The target is an SDR family NAD(P)-dependent oxidoreductase from Bradyrhizobium, possibly just one domain of it: MNDRFKDKVIIVTGAGNGIGAAAARRFHGEGAIVVLNGRREFKLAEVGAELGTDRCMIRSGDVSIAEDVESLVANVVQRFGRIDILVN

The starting binder is a nanobody, numbered sequentially along its chain: QVQLVESGGGLVQAEGSLRLSCLVSGDIFAFFDLGWYRQAPGKQREFVARIDQFDDTKYADSVRGRFTISKDNSKKTLYLQMGSLQPEDTAVYYCRLDSVRSYWGQGTQVTVSS

Co-folded model of the target and the binder:
């Protein structure tokens, strides 16, 4: 298995479907800690259930809203101590 | 829609034990904070225990050492093992799931007789 992103903390916006979900799967499969972000919590939960709870966190929100972005960043840093990559 | 259904309540004598279960419908179970709260007659609902997605737990002081929270992600079930029960533990027990919003069960009655 390729651990290209081992220990990297990656926030994926729009992670509930489409390109975002595909990116989350790929980063997770390459060893990353992935944070699934998007407006539709149920869609994020579907992706999360596929990846499992290992190295996966869900934080729903709307990235166009400053308070949601601030909360997302704060929660990720509190849990993992860093953010390495943001995928839009 | 997320639904939480508690079970396992009942009547038990002091110093006895009960195990409560909370079945959660939907796929969000494993990723969010889960907990138990209780409400005795005439009192406000109070925190009992919680467990997060990383299995970190917290307990109210009044139950620490006597109650154990756990979960089974494959069964989407939250548990509360209650030991050394006392009449003061008599309450309706509610399970709770915290995501963007809080979801509550309907509660299960626990009655501890002397």
């Amino acid at each position: 298995m390729n651990d290209r992103f081992k220990d990297k903390v990656i926030i994926v916006t729009g992670a509930g479907n489409g390109i975002g979900a595909a990116a989350a799967r790929r980063f997770h499969g390459e060893g990353a800690i992935v944070v699934l972000n998007g407006r539709r919590e149920f869609k994020l939960a579907e992706v999360g259930a596929e990846l499992g709870t290992d190295r996966c966190m869900i934080r729903s929100g709307d990235v166009s809203i400053a308070e949601d972005v601030e909360s997302l960043v704060a929660n990720v840093v509190q849990r993992f101590g860093r953010i390495d990559i943001l995928v839009n | 829609q997320v639904q939480l259904v508690e079970s396992g309540g009942g009547l038990v004598q002091a110093e006895g034990s009960l195990r409560l279960s909370c079945l959660v419908s939907g796929d969000i179970f494993a990723f969010f904070d889960l907990g138990w709260y209780r409400q005795a007659p005439g009192k406000q609902r109070e925190f009992v225990a919680r467990i997060d997605q990383f299995d970190d737990t917290k307990y109210a002081d009044s139950v620490r050492g006597r109650f154990t929270i756990s979960k089974d992600n494959s069964k989407k079930t939250l548990y509360l093992q209650m030991g050394s029960l006392q009449p003061e533990d008599t309450a309706v027990y509610y399970c709770r799931l915290d995501s963007v919003r809080s979801y509550w069960g309907q509660g299960t009655q626990v009655t501890v007789s002397s």

Every structure and effect here comes from computational prediction rather than measurement.

Binder Phe31, in CDR1, rests on target Gly48, Gly52, Thr53, Cys56 and Ile58, while Val100, in CDR3, hydrogen-bonds through its backbone to target Glu41. Do F31L and V100W together make a stronger binder, a weaker one, or no change?

A weaker binder is predicted. The mutant has no reliable placement on the target, and the blame cannot be divided between the substitutions.

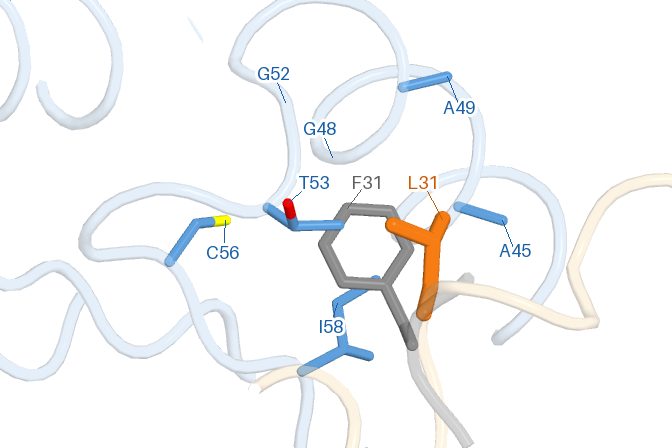
F31L is shown by target Gly48, Thr53, Cys56 and Ile58, with the old side chain gray, the new one orange and target residues blue. These views use one predicted model apiece and draw its polar contacts as dashes; the text goes by what most predictions agree on, which may be fewer bonds.

Binder Phe54, in CDR2, lies against target Met57 and Arg79. What is the net effect of F54Y?

A net loss in predicted binding, with no dependable pose. Tyrosine adds only a hydroxyl, so the site may lack room for a longer ring.

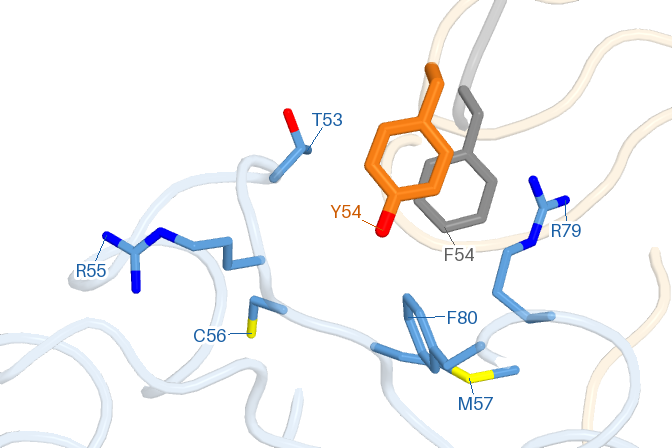
F54Y is shown with target Met57, Arg79 and Phe80.

Binder Phe32, in CDR1, touches target Glu41 and Ile58. Does F32Y gain or lose affinity?

It gains predicted affinity and becomes the parent, the design that further substitutions build on. Tyr32 still leans on Glu41 and now hydrogen-bonds to it, probably because a hydroxyl suits a carboxylate. The pose also shifts: binder Ile28 reaches Glu41 and Ile58, Ser99 loses its bond to Glu41, and Asp27 comes near that like charge.

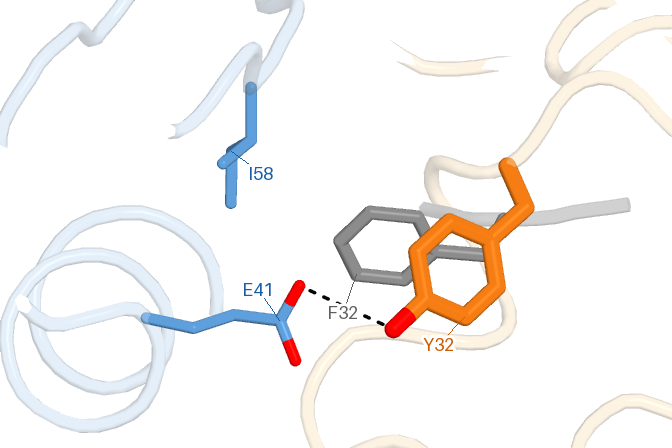
F32Y is shown with target Glu41 and Ile58.

In the shifted pose, binder Val100 sits against target Arg59, Ser60, Asp68 and Leu72, its backbone bonded to Ser71. Is V100L stronger, weaker or unchanged?

Stronger, by prediction, and it is carried forward. Leu100 keeps those contacts and also presses against Ser71, suggesting that the longer hydrophobic side chain fills the site better. Target Arg79 trades its salt bridge with binder Asp56 for one with Asp33.

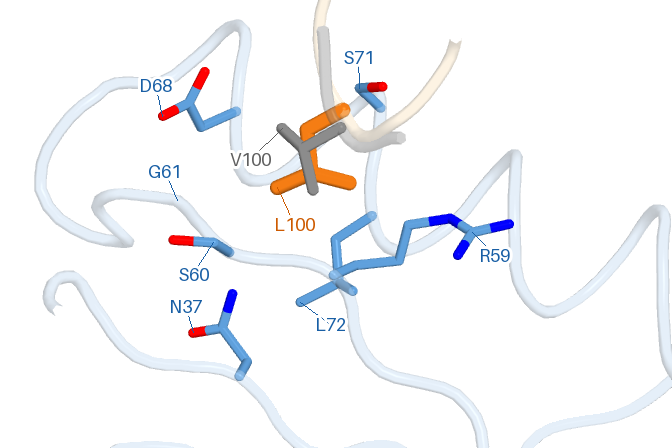
V100L is shown with target Arg59, Ser60, Asp68, Ser71 and Leu72.

Binder Phe31 now also touches target Met57 and bonds through its backbone to Arg59, while Tyr32 bonds to Glu41. What do F31Q and Y32K do to binding overall?

They bring a large predicted loss, and no credible pose emerges. Lysine could in principle pair with Glu41, but removing neighboring aromatic rings together probably costs too much packing.

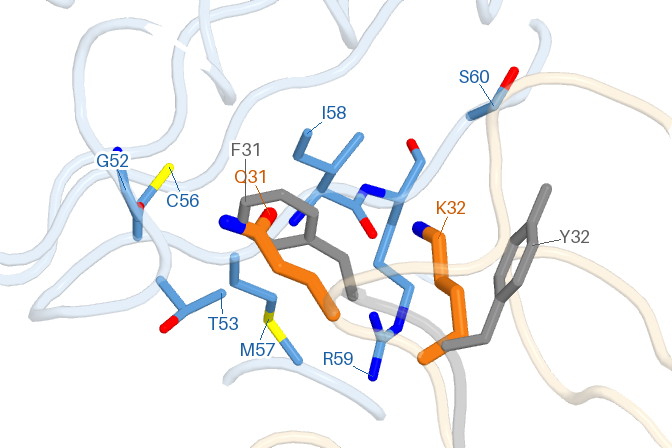
F31Q and Y32K are laid onto the parent's pose near target Thr53, Cys56, Ile58 and Arg59.

Binder Asp33, in CDR1, forms salt bridges with target Arg59 and Arg79. Could you tell me whether D33Q loses or gains affinity?

It loses predicted affinity. Gln33 finds no lasting partner, and although binder Asp56 regains Arg79, the negative charge at 33 seems to matter beside these arginines.

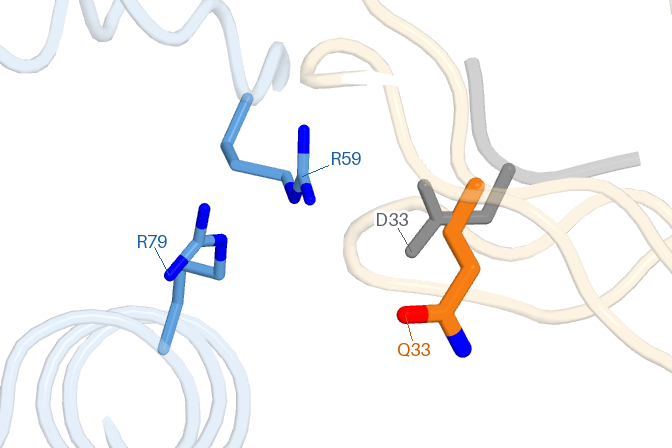
D33Q is shown with target Arg59 and Arg79.

Binder Asp27, in CDR1, touches target Glu41 and Phe42 and bonds to Glu41 through its backbone; Gln53, in CDR2, bonds to the backbone of target Cys56. Is D27H with Q53L stronger, weaker or the same?

Much weaker in the prediction, with no trustworthy pose. Leucine's side chain cannot hydrogen-bond, which may contribute, but neither substitution is tested alone.

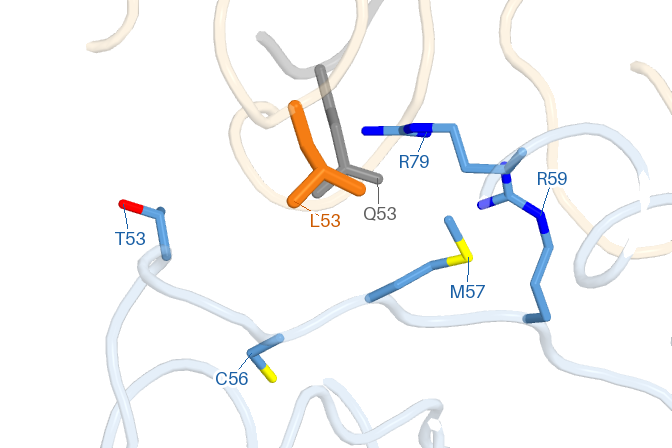
Q53L is shown with target Thr53, Cys56 and Met57.

Binder Phe31 covers the target patch running from Gly48 to Ile58. What is the net effect of F31L by itself?

A large loss in computed binding, and the nanobody no longer docks convincingly. Leucine is hydrophobic too, so the patch appears to need a broad, flat ring, which can lie close against glycines.

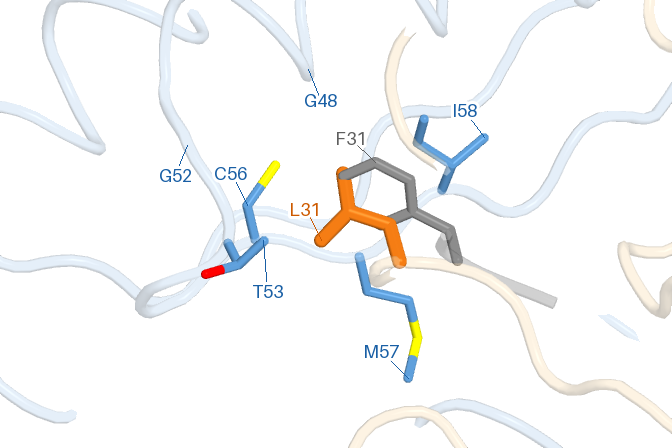
F31L is shown with target Gly48, Gly52, Thr53, Cys56 and Ile58.

Binder Gly26, in CDR1, only grazes target Glu41. Does affinity rise or fall with G26H?

It is predicted to fall. His26 touches and hydrogen-bonds to Glu41, but neighboring Asp27 loses its hold on that residue. The new bond seems to displace contacts worth more.

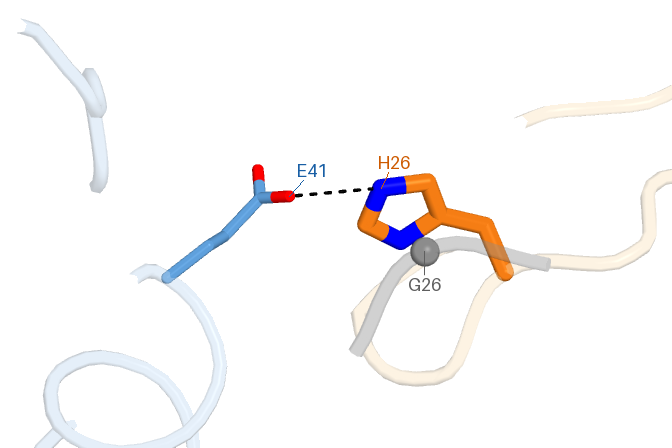
G26H is shown with target Glu41.

Binder Ala30, in CDR1, just brushes target Thr53. Where does A30P belong: stronger, weaker or no change?

It is a stronger binder in the model and becomes the parent. The contacts do not explain this: Pro30 hardly meets Thr53 either, and Phe31 loses its links to target Met57 and Arg59. Proline may stiffen the loop in a useful shape.

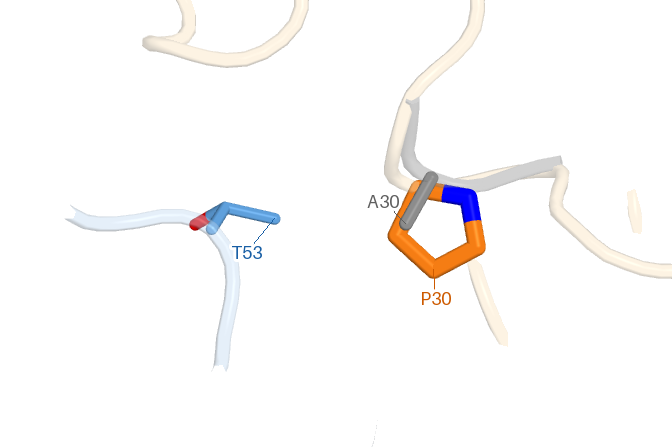
A30P is shown with target Thr53.

Binder Ile28, in CDR1, nestles against target Glu41, Ala45 and Ile58. How does binding change with I28F?

It shows a large predicted loss. Phe28 touches the same residues and new contacts appear elsewhere, but binder Asp27 comes away from Glu41. The bulkier ring probably pushes the loop out of place.

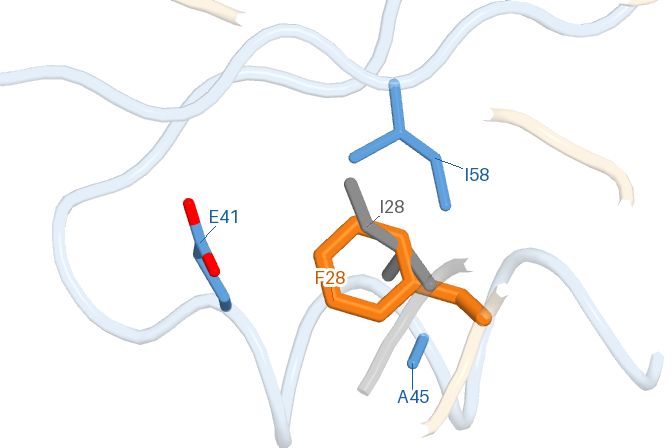
I28F is shown with target Glu41, Ala45 and Ile58.

Binder Asp55, in CDR2, has no persistent contact with the target. Would D55E gain or lose affinity?

Neither, as predicted affinity stays about level, and the parent is kept. Glu55 carries the same charge and also finds no partner, which likely explains the indifference.

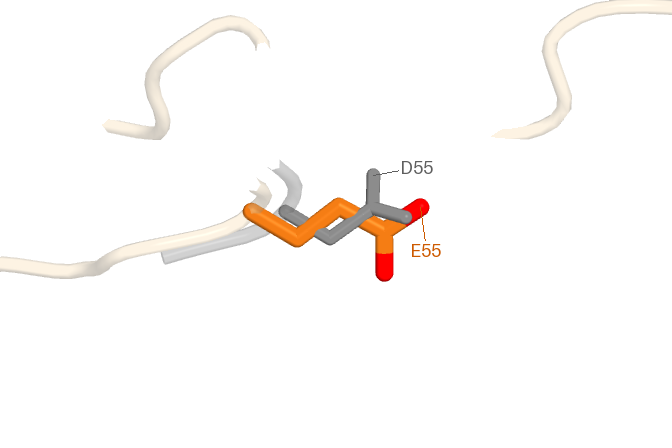
D55E is shown, with no target residue near enough to draw.

Binder Phe31 still spans target Gly48, Gly52, Thr53, Cys56 and Ile58. Does F31H bind more strongly, more weakly or equally?

Far more weakly, the model predicts. His31 hydrogen-bonds to the Cys56 backbone and, through its own backbone, to Arg59, but leaves both glycines uncovered. Polar bonds apparently cannot replace a larger, more hydrophobic ring here.

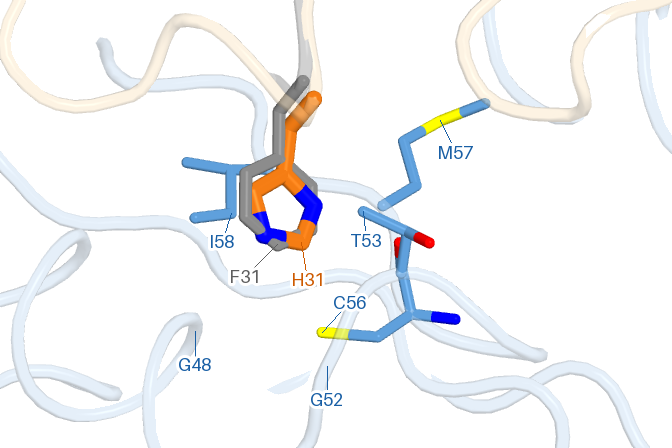
F31H is shown with target Gly48, Gly52, Thr53, Cys56 and Ile58.

Binder Tyr32 leans on and bonds to target Glu41, while Gln53 bonds to the backbone of target Thr53 and Cys56. What is the net result of Y32R with Q53E?

A large net loss is predicted, without a reliable pose. Arginine may not reproduce the ring's fit, and glutamate cannot donate hydrogen bonds to backbone carbonyls; either could be responsible.

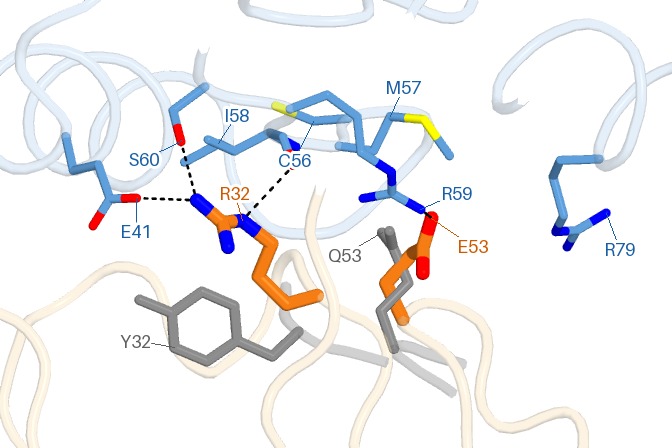
Y32R and Q53E are shown with target Glu41, Cys56, Met57 and Arg59.

Binder Ile28 contacts target Glu41, Ala45 and Ile58, and Phe54 rests on target Arg79. Can you say whether I28A with F54H gains or loses affinity?

It gains predicted affinity, and both substitutions enter the parent. Ala28 retains Glu41 and Ile58, while His54 leaves Arg79 and hydrogen-bonds to the backbone of target Thr53. Smaller residues may fit better, consistent with the losses from I28F and F54Y, but neither can be credited alone.

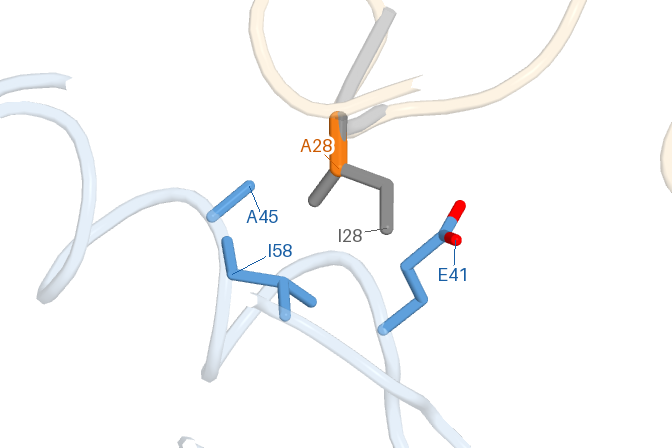
I28A is shown with target Glu41, Ala45 and Ile58.

Binder Leu100 fits among target Arg59, Ser60, Asp68, Ser71 and Leu72. Is L100Q stronger, weaker or no different?

It is predicted to be much weaker. Gln100 keeps the backbone bond to Ser71 but packs only against Ser60 and Asp68. Despite its polar rim, the site seems to want a hydrophobic side chain reaching Leu72.

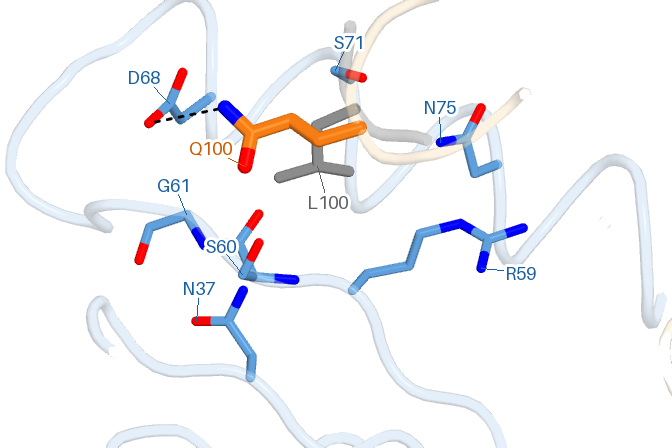
L100Q is shown with target Arg59, Ser60, Asp68 and Ser71.

Binder Phe31 lies across its usual patch, and Ser99, in CDR3, skims target Arg59, Ser71 and Asn75. What do F31T and S99L add up to?

A large loss in predicted binding, with no convincing pose. Losing the ring at 31 is a likely cause, given the other mutants there, though Leu99 may contribute.

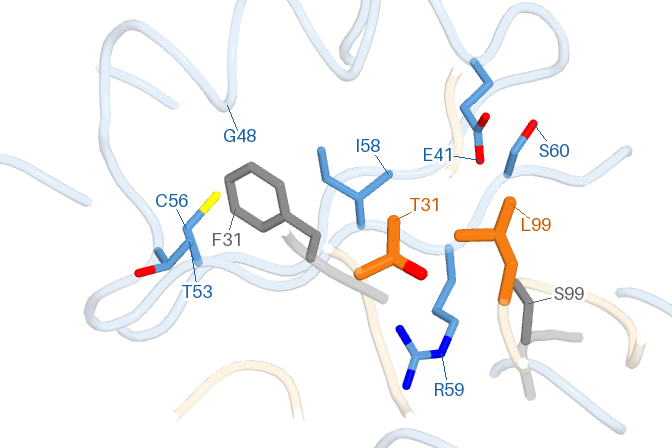
F31T and S99L are laid onto the parent's pose near target Gly48, Cys56, Ile58 and Arg59.

The best design carries I28A, A30P, F32Y, F54H and V100L, and has a confidently modelled interface and far better predicted binding than the start: QVQLVESGGGLVQAEGSLRLSCLVSGDAFPFYDLGWYRQAPGKQREFVARIDQHDDTKYADSVRGRFTISKDNSKKTLYLQMGSLQPEDTAVYYCRLDSLRSYWGQGTQVTVSS

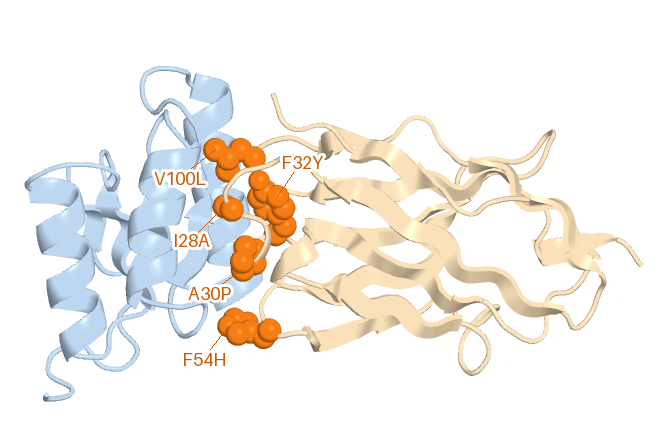
The final complex has the target in pale blue, the binder in pale orange and the changed side chains as orange spheres.

What does this target want from a binder?

The predictions favor phenylalanine at binder position 31, over target Gly48, Gly52, Thr53, Cys56 and Ile58; tyrosine at 32, bonded to Glu41; and leucine at 100, reaching Ser71 and Leu72. They favor aspartate at 33, facing target Arg59, and proline at 30. Alanine at 28 and histidine at 54 are supported as a pair. The final model also has binder Asp27 against Glu41, Gln53 bonded to the target backbone, and Arg101 in a salt bridge with target Asp68, though none is tested alone.

They disfavor smaller or polar replacements at 31, glutamine at 33 or 100, tyrosine at 54, and bulk at 26 or 28 that draws Asp27 away from Glu41. A new hydrogen bond appears to help only when the surrounding packing survives.